# Shaping a nanobody interface against BolA

The target was BolA, a DNA-binding transcriptional regulator from Alphaproteobacteria. Its site was a helical surface on which charged and polar side chains lay among hydrophobic ones.

Target sequence: MKRLDKIHSILSQALKPISIKITDDSDLHVGHAEASGAGETHFRLEIISEEFTNKTRVDRERLIHSLLADEFAAGLHSISIKASSPNDN

Starting nanobody (VHH): QVQLVESGGGSVQAGGSLRLSCAASGTTSSIFEMGWFRQAPGKEREGVAALLVASGFTYYADSVKGRFTVSLDNAKNTVYLQMNSLKPEDTALYYCAAMDKFPDSGFDEAEYDYWGQGTQVTVSA

Co-folded model of the target and the binder:
Amino acid sequence: MKRLDKIHSILSQALKPISIKITDDSDLHVGHAEASGAGETHFRLEIISEEFTNKTRVDRERLIHSLLADEFAAGLHSISIKASSPNDN
Amino acid sequence: QVQLVESGGGSVQAGGSLRLSCAASGTTSSIFEMGWFRQAPGKEREGVAALLVASGFTYYADSVKGRFTVSLDNAKNTVYLQMNSLKPEDTALYYCAAMDKFPDSGFDEAEYDYWGQGTQVTVSA
């Protein structure tokens, strides 16, 4: 299973998002693209979930990082997060 | 069980720097988060900085943002707190803490299962 699919499954199950979009940005961050066996390392996430209501930006990112702990241990290097609730002003 | 040992405390003049260390031993593979708390005389203990072990995600109390940096040396199971531009109000007993459960709220002391003995930081005007 590709890491993008794992991230999607983990976050969908835990956060029941209204909207989720995940992009693998690994090619944009590889200094030696042809030598990159380390694809699936850098992701961009846009996610909307009611679970983020009344959480600060820091707590939203902390929650997502905690949910993805196994993926970070397995080679995920970074994830750029845009996390919103439907009630954000 | 996890054991935490702090070091690096001391006295420094305002504007100075100190680096605290916290070495973790025992069943450290179970640790989700490590953090620093502090308690000034007559005040409640408060969170200072914390780090999620798997991802390296860090977060800070507003009063120390831009001045303090928490980091981890995974090979040594050691978390550091680099404190720059120190102020007299940073004077406190600093504790290292760790949690081995899925975190819920940032800087919630009740979620931290393991605590060090504390190391004193004194900042003179």

Numbering is sequential along each chain and follows no antibody scheme. All structures and binding outcomes came from computation, not experiment. Each candidate was a mutant of the parent, the best nanobody up to that point.

In the starting model, target R62 formed a salt bridge with E33 in the binder's CDR1. CDR2 lay along target residues from V58 to F72, while CDR3 met R62 and its neighbours.

## CDR3 beside target R62

S105G removed the side chain of a serine whose backbone hydrogen-bonded to target R62. The candidate scored below the parent and could not be placed reliably. Glycine retains the backbone groups, so added flexibility may have been the cause.

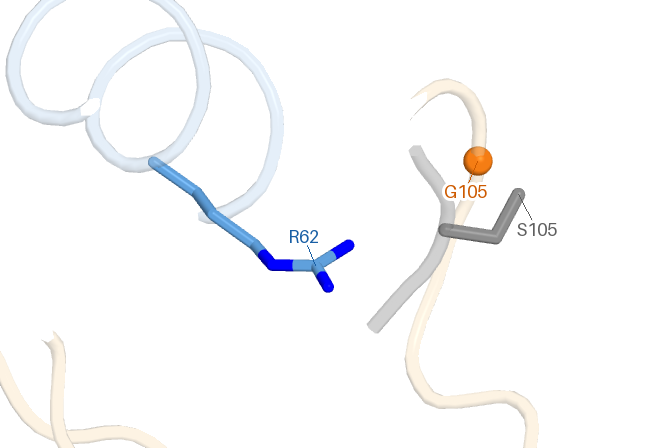
S105G near target R62, with the old side chain in gray, the new residue in orange and the target in blue. Dashes in these pictures mark polar contacts in a single prediction; the text counts only contacts that most of the models share.

## CDR2 at target A69

A54Y put an aromatic ring where a methyl group had rested against target A69. This was a far poorer predicted binder, with no dependable binding geometry. The space probably could not accommodate tyrosine.

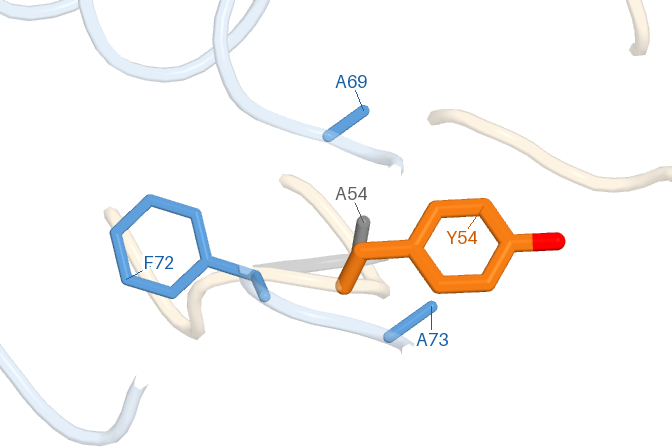
A54Y with target A69, F72 and A73.

A54D gave the same position, facing target A69, a short acidic side chain. It too scored far below the parent, and its placement was uncertain. Aspartate may have been both too large and too costly to strip of water at a nonpolar contact.

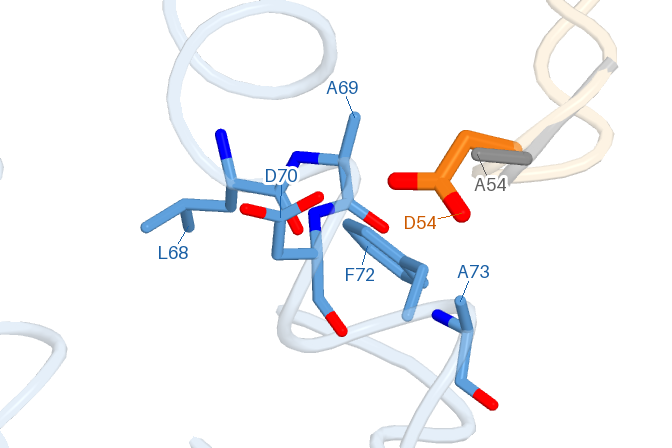
A54D laid onto the parent's pose, near target A69, D70 and F72.

## Acidic residues of CDR3

D104G replaced an aspartate that only grazed target R62. The candidate was a better predicted binder and became the parent. The G104 backbone hydrogen-bonded to R62, while binder P103 lost its contact with that arginine. Glycine plausibly let the loop turn its backbone toward the target.

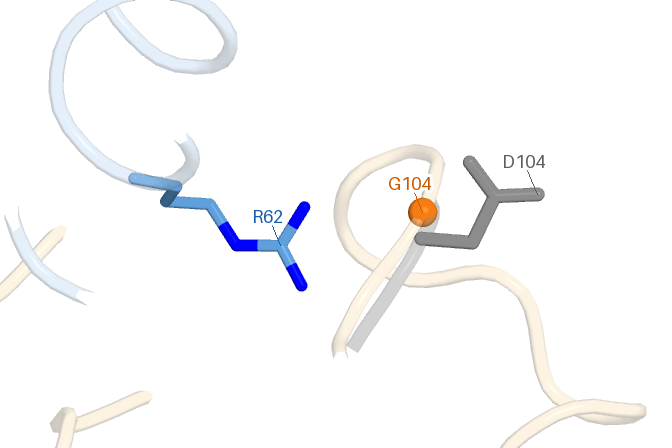
D104G beside target R62.

D100T exchanged an aspartate that had no persistent target contact for threonine. It scored above the parent and was carried forward. Threonine made no lasting contact either, so the contacts did not explain the gain; an effect on loop shape or charge was possible.

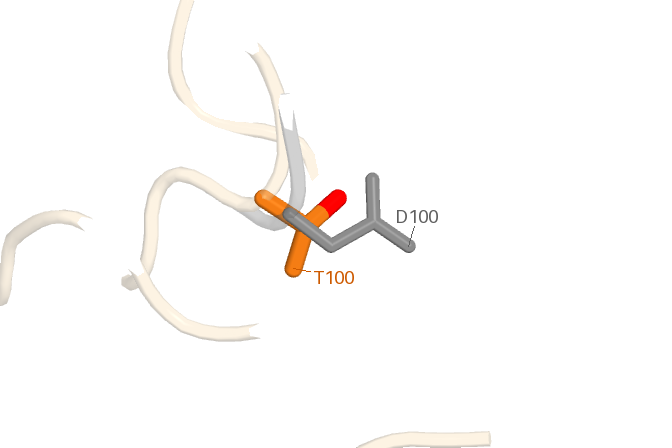
D100T, with no target residue close enough to be drawn.

## The CDR2 face and neighbouring CDR3

Y59F+S105W altered a CDR2 tyrosine that lay against target V58 and R62, hydrogen-bonding to the latter, and a serine that now only brushed target D59 and R62. The pair scored far below the parent and gave no reliable pose. The missing hydroxyl, the bulky tryptophan or both could have been responsible.

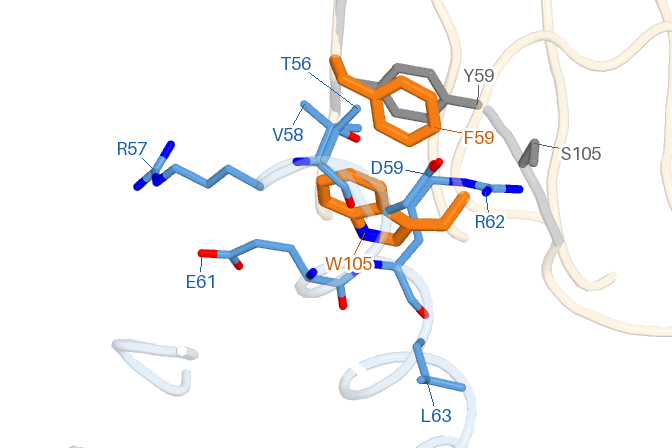
Y59F+S105W laid onto the parent's pose, near target V58, D59 and R62.

A54F+F57N changed the alanine against target A69 and the ring covering target E61, R62 and H65. The result was a much poorer predicted binder of uncertain orientation. Crowding at position 54 would fit the earlier mutations there, but could not be separated from the loss of F57.

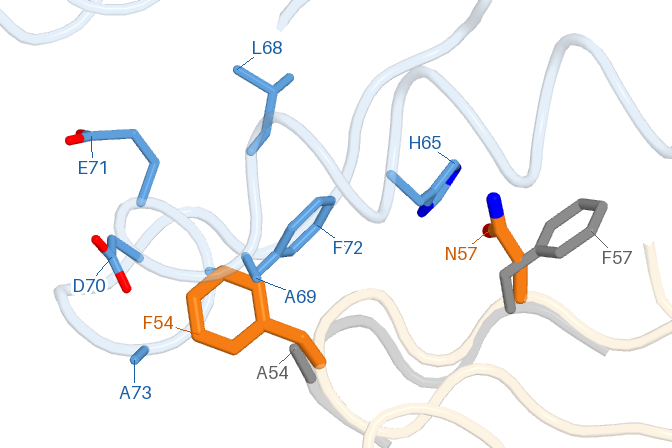
A54F+F57N laid onto the parent's pose, near target H65, A69 and F72.

F57N+Y59E substituted polar side chains for the rings that together spanned target V58, E61, R62 and H65. This candidate scored far below the parent, without a convincing placement. Broad aromatic surfaces probably suited the valine and the flat arginine and histidine groups better.

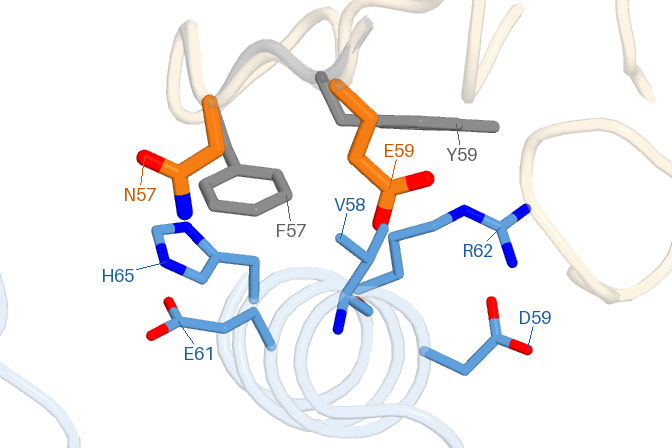
F57N+Y59E laid onto the parent's pose, near target V58, E61, R62 and H65.

L52K+S55N replaced a leucine lying on target R62 and H65 and a serine that hydrogen-bonded to H65 and touched target F72. Predicted binding was far poorer, and no clear pose emerged. Lysine may have been repelled by R62, or asparagine may have fitted badly beside H65.

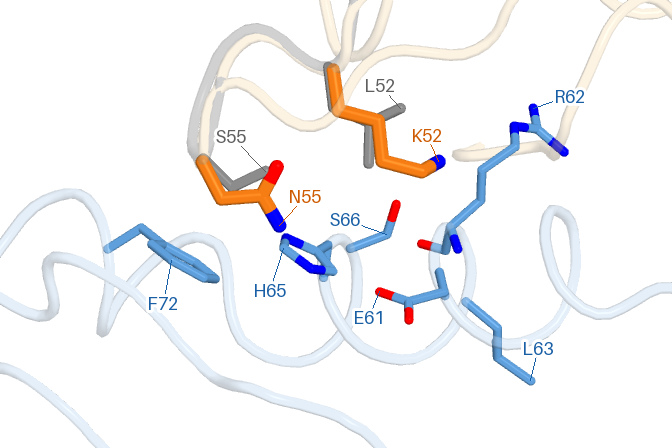
L52K+S55N laid onto the parent's pose, near target R62, H65 and F72.

## Contacts along target D59 to F72

G106S added a side chain to a CDR3 residue whose backbone hydrogen-bonded to target D59. It scored about level with the parent, which was retained. Serine kept the backbone bond, bonded to D59 through its hydroxyl and touched target R62, yet these additions brought no evident benefit.

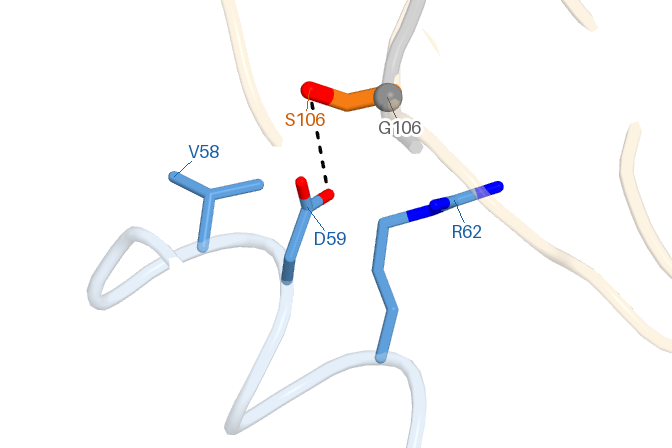
G106S with target V58, D59 and R62.

S55H+F102Y enlarged the serine beside target H65 and F72 and added a hydroxyl to the CDR3 ring against target L63, S66 and L67. The candidate was a far poorer predicted binder and lacked a trustworthy pose. Histidine may have crowded its neighbours, or the hydroxyl may have been buried unfavourably near the leucines.

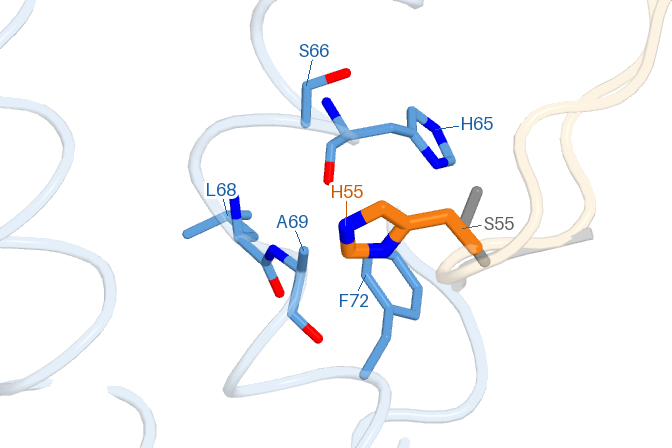
S55H laid onto the parent's pose, near target H65, A69 and F72.

P103A+G106S replaced a proline resting on target S66 and the glycine bonded to target D59. The pair scored above the parent, and both mutations were kept. The A103 backbone hydrogen-bonded to target R62, and S106 engaged D59 through backbone and side chain. Binder F32 gained contact with S66, while binder F102 traded target L67 for R62. Since G106S alone had been neutral, the gain probably required P103A, which may have relaxed the loop, alone or together with the serine.

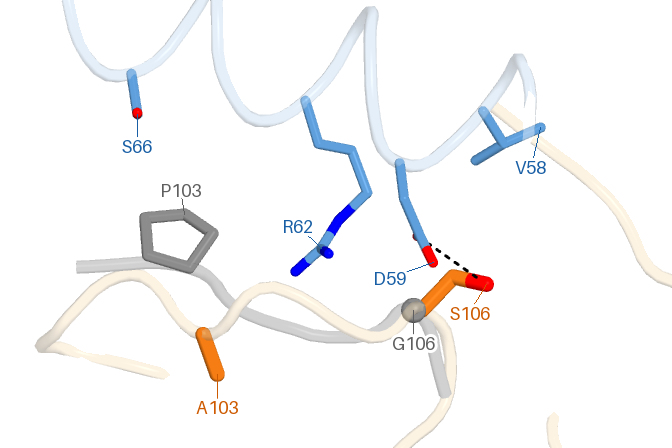
P103A+G106S with target V58, D59, R62 and S66.

## Side chains surrounding target R62

L52A shortened the CDR2 leucine that contacted target R62 and H65. It scored far below the new parent, with no well-defined pose. Alanine likely left a gap where leucine had supported both side chains.

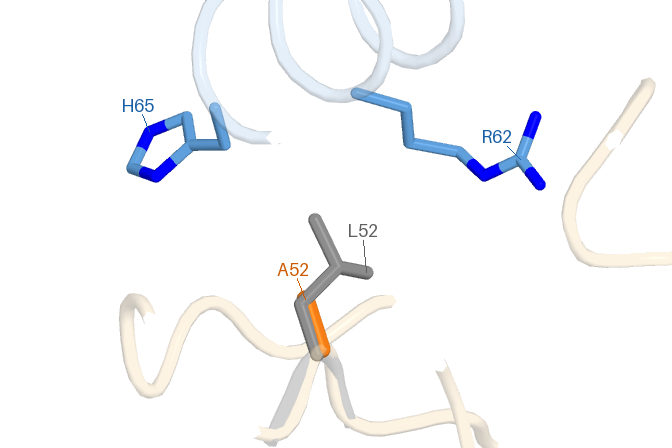
L52A laid onto the parent's pose, near target R62 and H65.

S106F put a ring in place of the serine hydrogen-bonded to target D59. This much poorer predicted binder could not be positioned with confidence. Because glycine had been tolerated, bulk was a likelier cause than loss of the hydroxyl.

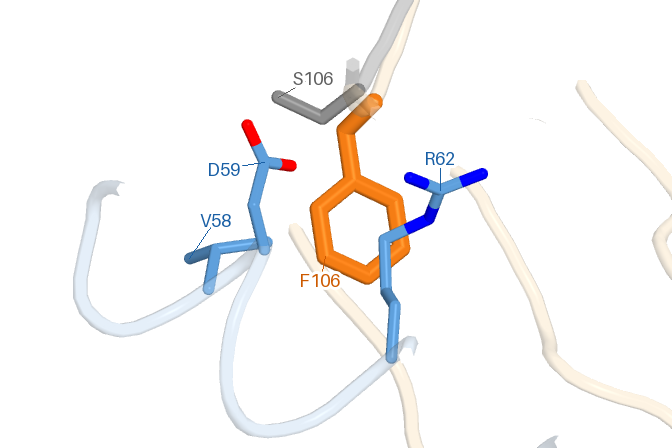
S106F laid onto the parent's pose, near target V58, D59 and R62.

L52W enlarged the leucine against target R62 and H65. The candidate scored far below the parent, and its pose was unresolved. Taken with the alanine result, this suggested a space suited to a medium-sized hydrophobic side chain.

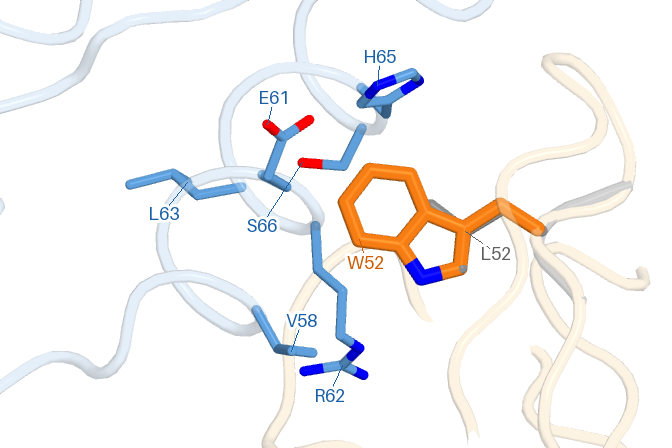
L52W laid onto the parent's pose, near target R62, H65 and S66.

A103M lengthened the alanine whose backbone bonded to target R62. It was a poorer predicted binder. Methionine held no stable target contact, although binder S106 now touched R62. The longer side chain may have drawn the backbone out of position.

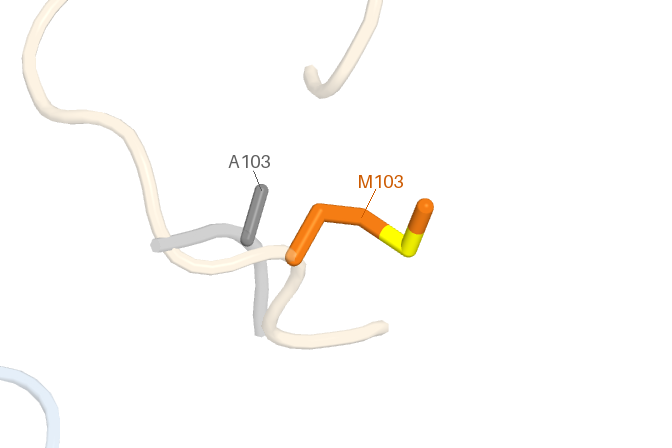
A103M, with no target residue near enough to be shown.

Y59W widened the aromatic side chain lying on target V58 and R62. It scored below the parent. Tryptophan kept both contacts, but binder S106 lost its side-chain hydrogen bond to target D59, perhaps because the larger ring disturbed CDR3.

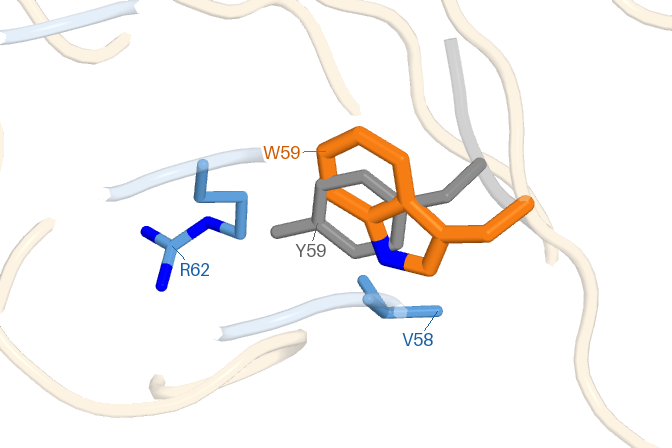
Y59W with target V58 and R62.

F102N+G104N replaced the ring against target R62, L63 and S66 and the glycine whose backbone bonded to R62. The candidate was a far poorer predicted binder. N102 hydrogen-bonded to R62 and S66, the N104 backbone bonded to target K55 instead of R62, and binder L52 gained contact with S66. These contacts apparently could not offset the lost aromatic packing or the altered loop, although neither mutation was tested alone.

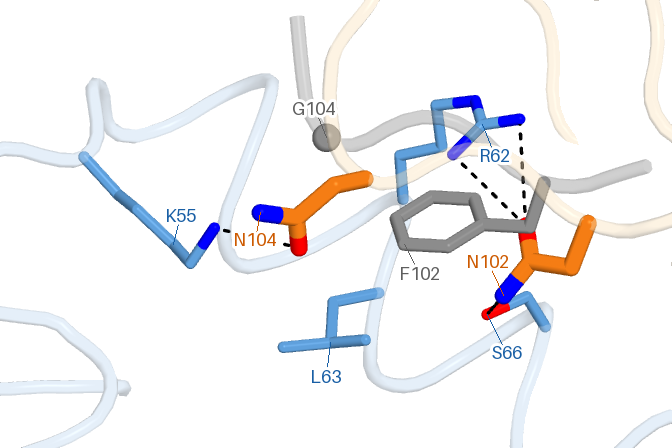
F102N+G104N with target K55, R62, L63 and S66.

## The interface as a whole

The best design carried D100T+P103A+D104G+G106S, all in CDR3. It was a far better predicted binder than the starting nanobody, and its interface was modelled with confidence.

Final sequence: QVQLVESGGGSVQAGGSLRLSCAASGTTSSIFEMGWFRQAPGKEREGVAALLVASGFTYYADSVKGRFTVSLDNAKNTVYLQMNSLKPEDTALYYCAAMTKFAGSSFDEAEYDYWGQGTQVTVSA

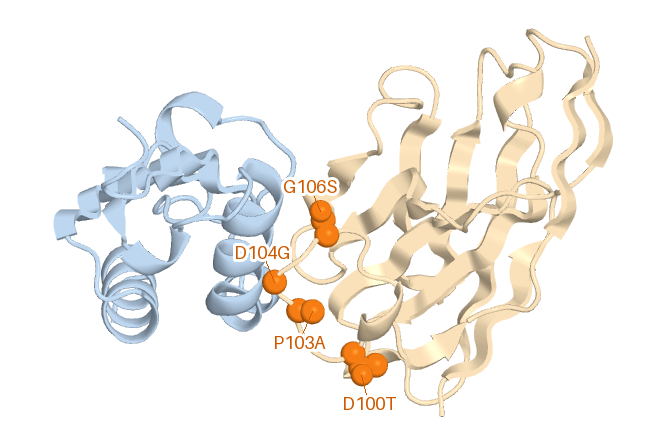
The final complex, with the target in pale blue, the binder in pale orange and the side chains that differ from the start as orange spheres.

The predictions favoured a binder that surrounded target R62 with an acidic partner at position 33, a medium-sized hydrophobic residue at 52, aromatic rings at 59 and 102, and backbone hydrogen bonds from 103 and 104. Those rings also covered target V58 and L63, respectively. Toward target H65, A69 and F72, the preferred binder residues were F57, a hydrogen-bonding S55 and a small A54, although positions 55, 57 and 102 were changed only in pairs and E33 was never varied.

In CDR3, the predictions favoured alanine at 103, glycine at 104, serine at 105, serine or glycine at 106 beside target D59, and threonine over aspartate at 100. They disfavoured bulk at 54, 103 and 106, acid at 54, a much smaller or larger residue at 52, tryptophan at 59, and combinations that exchanged the interface's aromatic rings for smaller polar side chains.